The target is a PIN domain nuclease from Planctomycetales.

Target sequence: MGAVKLLLDTCAFLWLATEPKRLSKAVTEALDDVTNERWLSDVTLWEISLKHSIGKLPLPEPPRDWIPKQTAFFDLQPLHIDAQAIFQSAELPNVHRDPFDRLLAAQAIGGAFRFLTIDEAFDDLGVDRLW

Starting nanobody, numbered sequentially along the chain: QVQLVESGGGLVQAGGSLRLSCAASGFTIRGLDAWWYRQAPGKEREWVAAIVELGPLIWYADSVKGRFTISRDNAKNTVYLQMNSLKPEDTAVYYCNVADSSDYFNIEEYWGQGTQVTVSA

Here is the predicted structure of the unmutated complex.
């Protein structure tokens, strides 16, 4: 089997960084496989930073300091937002309204990522979900 | 009528336990963020525990980690804070907060009136 590109959703990233025992066995094994690529979207950076800025997500440090430490420690590759993902996110089925989730799903589909999320609602958006 | 009501506070000796309840009426807590804050006299209000709807994710302030447990029962529309190994510095008025933060710029939130916790040496 060729290298698999893994994209973390926001919750999976937060659990990886804070409570890795909350990750499923399948997700843990996929992340531990050195042949797989581990990716973190700018969408997740945005969602964490925004939720922290409004006082609704406590972190040990500000996001600008905390997130880079986690990405370096876990060797996560950055996935930047492009216009194609933005357009595709608006074209997804209207079964999921959270704009962050829709943009992550668009990135996962467009980039042929295996999407690491516990949220079964993503199955209706056409992602290749792993949990 | 929309309301959060805290209960379960009181006087307890150091090392003791209390369980706080926060009952919601007039709206459902399912899918909302749930928080406990506390405020000691002369100090700013500080958060101590949270259930954040990003998974969900459960957070504790360092000062209470390992001693306090936040939980909720959606069927009873109630948020709980189990407080164990209480210390005199835990003395404060404890407030429940429930919030819909899915619209990050128009957060709808509800606060209780608070319940006093006093921990004697």
């Amino acid at each position: 089997m060729g290298a698999v590109k893994l994209l973390l959703d926001t919750c999976a990233f937060l659990w990886l960084a804070t409570e890795p025992k909350r990750l499923s066995k399948a997700v843990t094994e996929a992340l531990d496989d050195v042949t797989n690529e581990r990716w973190l979207s700018d969408v997740t950076l945005w969602e964490i930073s925004l939720k922290h800025s409004i006082g609704k997500l406590p972190l040990p440090e500000p996001p600008r300091d905390w997130i880079p430490k986690q990405t370096a420690f876990f060797d996560l590759q950055p996935l930047h937002i492009d216009a194609q993902a933005i357009f595709q996110s608006a074209e997804l089925p209207n079964v999921h309204r959270d704009p962050f989730d829709r943009l992550l799903a668009a990135q996962a589909i467009g980039g042929a990522f295996r999407f690491l999320t516990i949220d079964e609602a993503f199955d209706d958006l056409g992602v290749d979900r792993l949990w | 009528q929309v309301q959060l009501v805290e209960s379960g506070g009181g006087l307890v000796q150091a090392g003791g336990s209390l369980r706080l309840s926060c009952a919601a009426s007039g709206f459902t807590i399912r899918g909302l963020d749930a928080w406990w804050y506390r405020q000691a006299p002369g100090k700013e209000r500080e958060w101590v525990a949270a259930i954040v709807e990003l998974g969900p994710l459960i957070w504790y302030a360092d000062s209470v980690k390992g001693r306090f447990t936040i939980s909720r029962d959606n069927a009873k529309n109630t948020v709980y804070l189990q407080m164990n190994s209480l210390k005199p510095e835990d003395t404060a008025v404890y407030y429940c907060n429930v919030a819909d933060s899915s619209d990050y710029f128009n957060i709808e939130e509800y606060w209780g009136q608070g319940t006093q916790v006093t921990v004697s040496a």

All structures and binding effects described here are predicted by computation, and none has been measured.

## Candidate 1: W59F

The change W59F puts a smaller aromatic ring in the binder's CDR2, and predicted binding is improved. The tryptophan lies against target T18, L57, P58 and L59, whereas phenylalanine keeps only L57 and P58. Nearby, binder L57 gains contact with target W15, and binder L54 loses contact with target E47. The smaller ring may suit this hydrophobic patch while letting the loop settle more comfortably. This candidate becomes the parent, the design on which further changes are made.

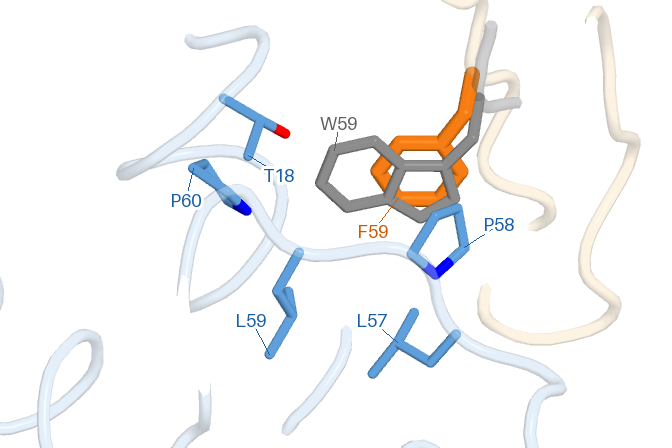
W59F beside target T18, L57, P58, L59 and P60, with the old side chain in gray, the new one in orange and target residues in blue. These views use one predicted model apiece and draw its polar contacts as dashes; the text counts only contacts that most of the models share.

## Candidate 2: I107P

With I107P in CDR3, predicted affinity falls. The parent's isoleucine rests against target I54, while proline makes no lasting contact with the target. Losing this hydrophobic pairing is a likely cause, and proline's restricted backbone may also distort the loop. The parent keeps I107.

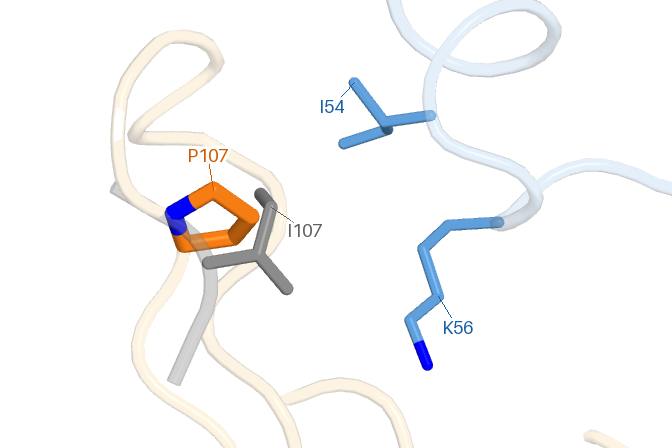
I107P shown with target I54 and K56.

## Candidate 3: V52F

V52F enlarges a side chain in CDR2, and predicted binding is greatly reduced. Valine touches target K51 in the parent. With phenylalanine, the binder cannot be placed reliably on the target, so there are no new contacts to interpret. One plausible reading is that the space accommodates a small branched side chain but not an aromatic ring. The change is discarded.

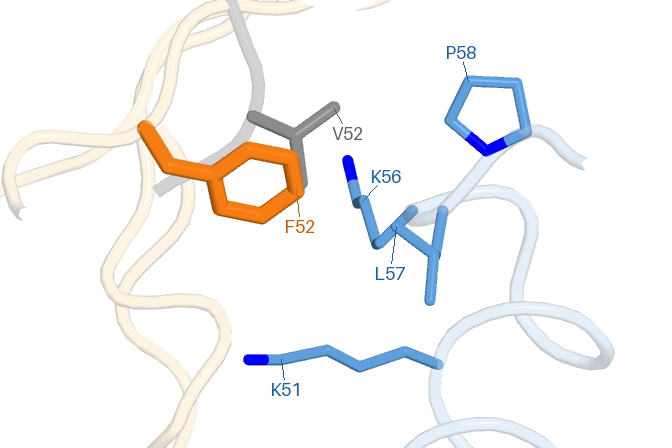
V52F shown with target K51, K56, L57 and P58.

## Candidate 4: L54P

Predicted binding is essentially unchanged by L54P, also in CDR2. Leucine contacts target L14, K51 and L57; proline instead meets target T10 and C11, and binder E53 gains a backbone hydrogen bond with target K51. The new interactions appear to offset those lost, and L54 stays in the parent.

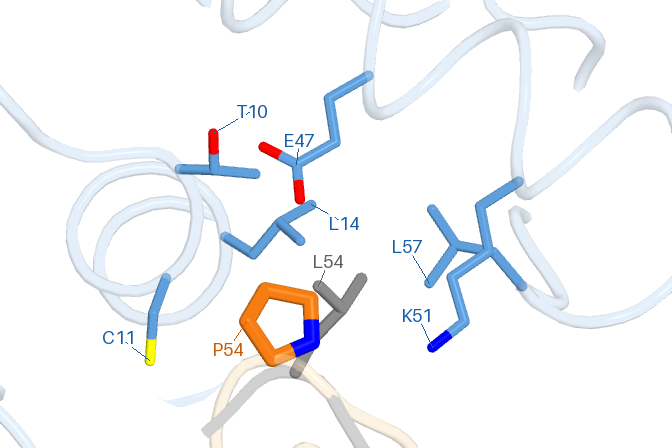
L54P among target T10, C11, L14, E47, K51 and L57.

## Candidate 5: S101T

S101T adds a methyl group to a CDR3 side chain, and predicted affinity rises. Like serine, threonine forms a hydrogen bond to target K51 and lies against target K56, but it also reaches target I54. In CDR2, binder P56 gains a backbone hydrogen bond to target W15. The benefit probably comes in part from adding nonpolar contact without giving up the hydroxyl group. S101T joins W59F in the new parent.

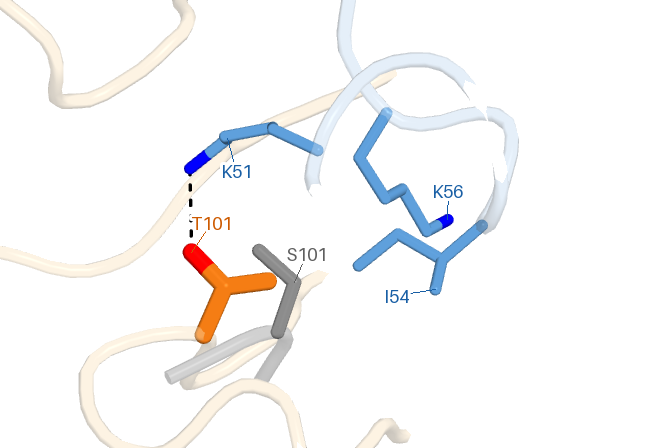
S101T beside target K51, I54 and K56.

## Candidate 6: G55A and P56E

Two adjacent CDR2 changes, G55A and P56E, are made together, and predicted binding is greatly improved. Glycine only grazes target C11 and W15. Alanine nestles against target C11, L14 and W15 and makes a backbone hydrogen bond to W15. At binder position 56, proline's backbone hydrogen bond to target W15 gives way to one between glutamate and target R22.

The rest of the loop adjusts as well. Binder E53 gains a salt bridge with target K51, binder L54 exchanges target L57 for T10, and binder L57 loses its contact with target W15. Replacing a flexible glycine and a constrained proline may let CDR2 adopt a more complementary shape, but neither change is tested alone, so the credit belongs to the pair. Both are carried into the new parent.

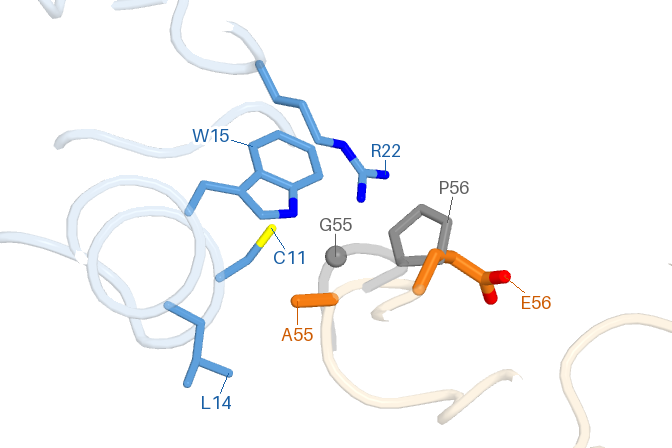
G55A and P56E shown with target C11, L14, W15 and R22.

## Candidate 7: E108K

E108K reverses a charge in CDR3 and leaves predicted affinity about the same. Neither glutamate nor lysine has a persistent partner on the target, which probably explains why the sign of the charge matters so little here. The parent retains E108.

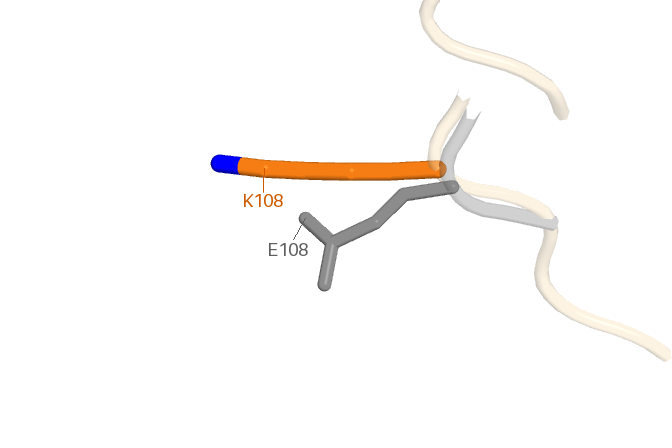
E108K, with no target residue near enough to be drawn.

## Candidate 8: D103N and I107V

When D103N and I107V are combined in CDR3, predicted binding is effectively unchanged. Binder position 103 has no stable contact with the target as either aspartate or asparagine. At position 107, valine preserves the contact with target I54 that proline lost in candidate 2, suggesting that a shorter branched hydrophobic side chain is sufficient. Neither change is adopted.

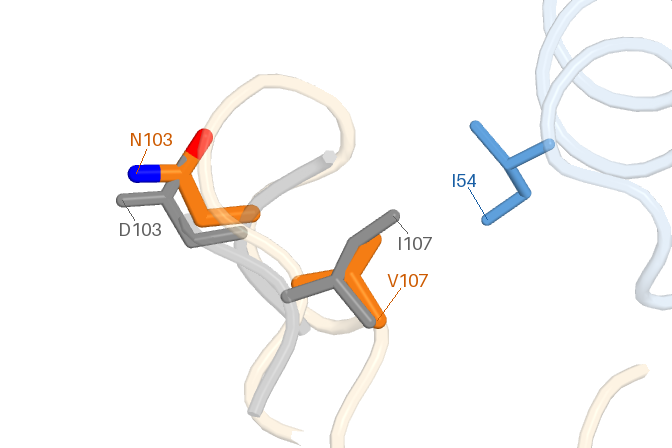
I107V and D103N shown with target I54.

## Candidate 9: D103N

Made alone, D103N has no appreciable effect on predicted binding. Again, neither the charged side chain nor its neutral amide engages the target consistently. This makes it unlikely that candidate 8 concealed a gain at one position and a loss at the other. The parent stays as it is.

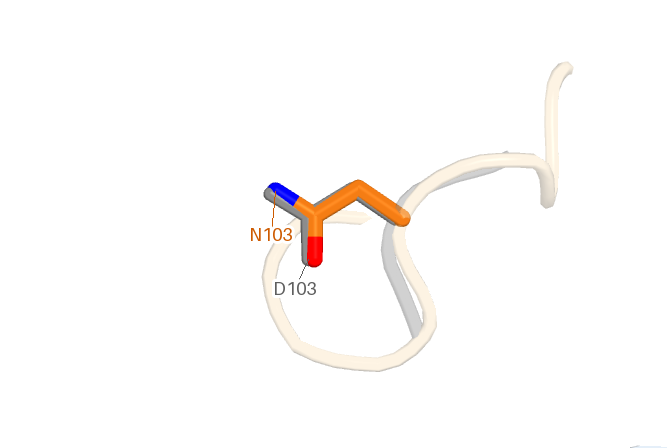
D103N, with no target residue close enough to appear.

## Candidate 10: W35D

W35D replaces a large aromatic residue in CDR1 with a small acidic one, and predicted binding is reduced. Tryptophan lies against target K56 and P58. Aspartate forms a salt bridge with that lysine but no longer reaches the proline, while binder D33 gains contact with target K56 and binder V52 with target L57. These additions apparently do not replace the broad surface of the ring, perhaps because charged groups must shed water in order to pair. W35 is retained.

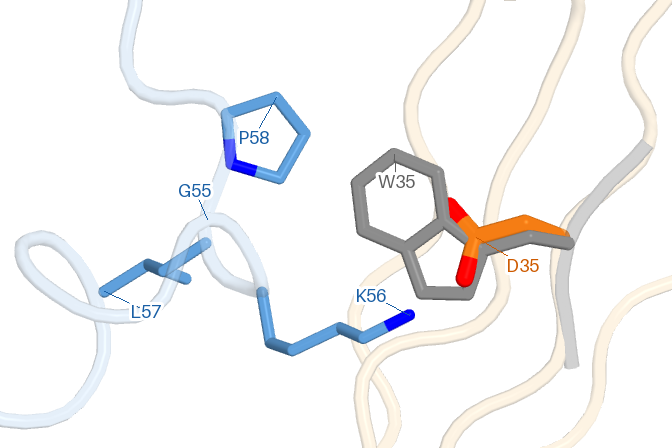
W35D beside target G55, K56, L57 and P58.

## Candidate 11: R30E

Predicted affinity holds roughly steady with R30E, a charge reversal in CDR1. Neither arginine nor glutamate maintains contact with the target, so the position seems to contribute little to the interface. The change is not carried forward.

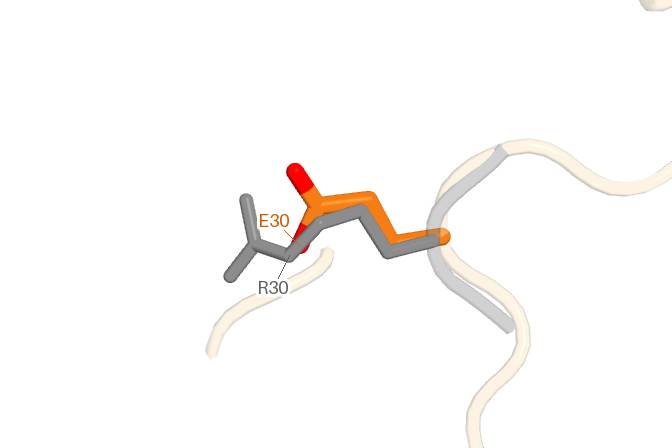
R30E, with no target residue within drawing range.

## Candidate 12: R30E and I107V

Pairing R30E in CDR1 with I107V in CDR3 leaves predicted binding near that of the parent. Binder position 30 still lacks a steady partner, and valine again takes over isoleucine's contact with target I54. The result agrees with candidates 8 and 11, and the parent is kept.

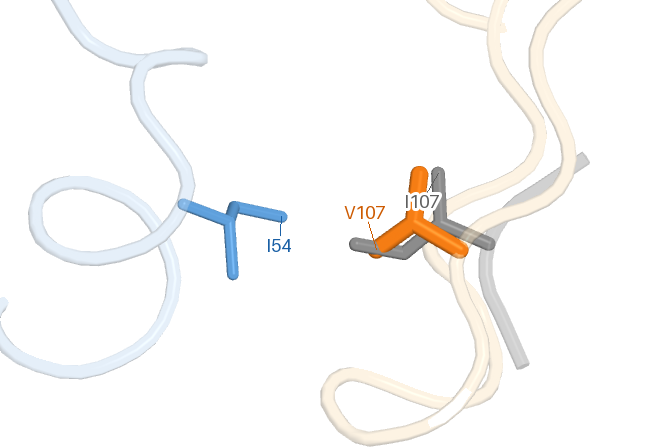
The I107V change beside target I54.

## Candidate 13: A34L

A34L introduces a larger hydrophobic side chain into CDR1, and predicted binding is about the same. Neither alanine nor leucine makes a lasting contact with the target. A salt bridge appears elsewhere, between binder E56 and target R22, but brings no evident advantage; an added interaction need not raise predicted affinity. The parent keeps A34.

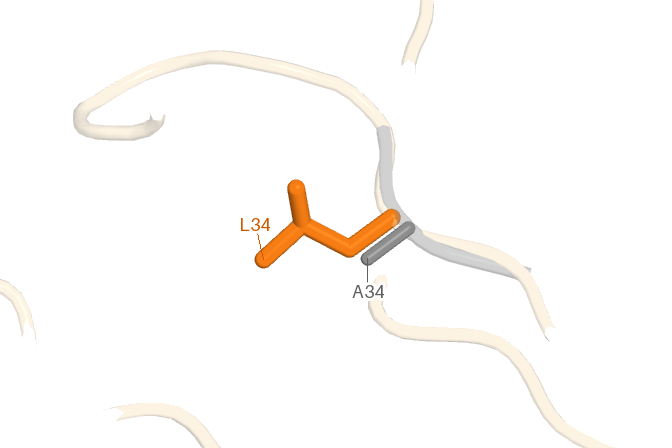
A34L, with no target residue near enough to be shown.

## Candidate 14: D33P

With D33P in CDR1, predicted affinity falls sharply. Aspartate forms a salt bridge with target K51, whereas proline holds no steady contact. Binder W47, in the framework, also separates from target P58, and the hydrogen bonds from binder E56 to target R22 and from binder N97 to target K56 disappear. New contacts from binder V52 to target L57 and P58 do not compensate. The missing charge, a disturbed backbone or both could be responsible, and the change is discarded.

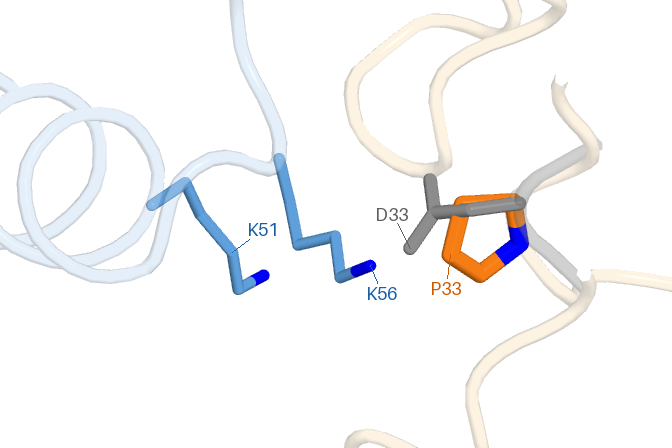
D33P shown with target K51 and K56.

## Candidate 15: D33S

D33S places a small, neutral polar residue at the same position, and predicted binding is again greatly reduced. The salt bridge with target K51 is lost, serine finds no stable partner, and binder V52 gains contact with target L57. Serine brings neither proline's backbone restriction nor the wider contact losses of candidate 14, so the missing salt bridge is the likeliest common cause. D33 remains in the parent.

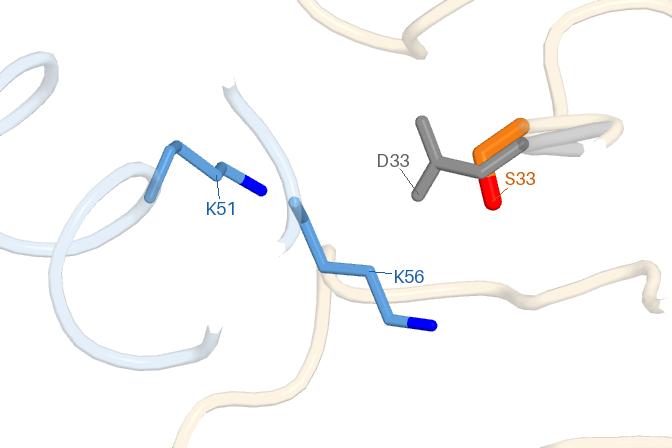
D33S shown with target K51 and K56.

## Candidate 16: D33Y and W35I

D33Y and W35I are made together in CDR1, and predicted affinity falls steeply. In the parent, D33 pairs with target K51 and W35 rests against target K56 and P58. The candidate yields no dependable bound arrangement from which to read new contacts. Earlier results suggest that both original residues matter, but the loss cannot be divided between these two changes. Neither is kept.

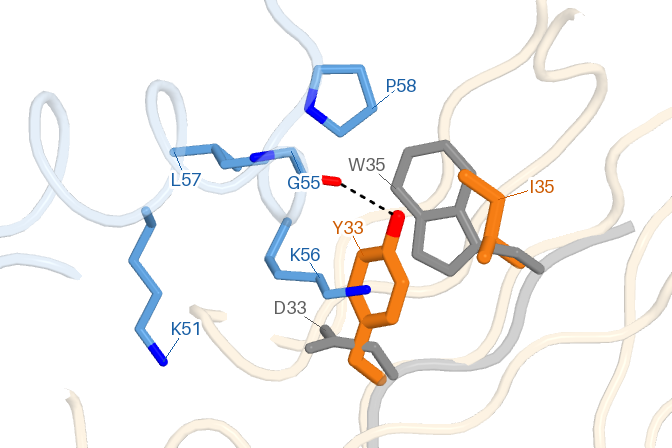
D33Y and W35I shown with target K51, G55, K56, L57 and P58.

## The resulting design

The best design overall is candidate 6, which carries W59F, S101T, G55A and P56E. Its predicted binding is greatly improved over the starting nanobody, and its interface is modelled with confidence.

Final sequence: QVQLVESGGGLVQAGGSLRLSCAASGFTIRGLDAWWYRQAPGKEREWVAAIVELAELIFYADSVKGRFTISRDNAKNTVYLQMNSLKPEDTAVYYCNVADTSDYFNIEEYWGQGTQVTVSA

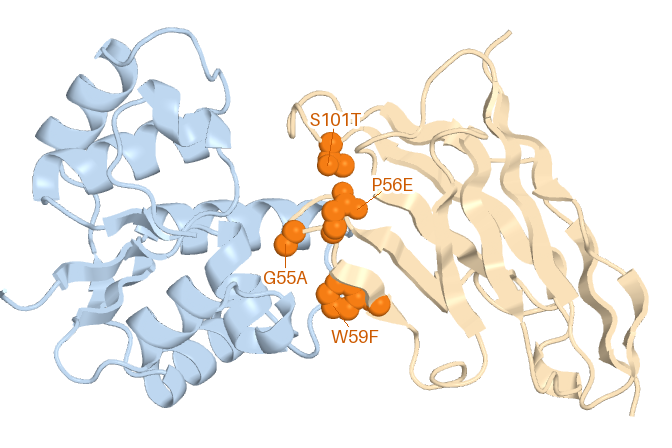
The whole final complex, with the target in pale blue, the binder in pale orange and side chains that differ from the start as orange spheres.

## What the target wants from a binder

The predictions favor a binder that supplies acidic and polar partners for two target lysines. Target K51 forms salt bridges with binder D33 and E53 and a hydrogen bond with T101, while target K56 pairs with binder E109 and N97. Aspartate at 33 has the strongest support, and threonine is preferred to serine at 101; the other partners are not varied.

Around these charges, the predictions favor nonpolar side chains of suitable size. Binder W35, W47 and F59 gather around target P58, with phenylalanine preferred to tryptophan at 59. Binder Y104 and either isoleucine or valine at 107 cover target I54. In CDR2, A55 and E56 are favored as a pair, reaching target C11, L14, W15 and R22.

The changes tried at binder positions 30, 34, 103 and 108, which lack steady target contacts, make little difference, as does proline at 54. The predictions argue against removing the acid at 33, placing a bulky ring at 52, trading the tryptophan at 35 for aspartate, or introducing proline at 107.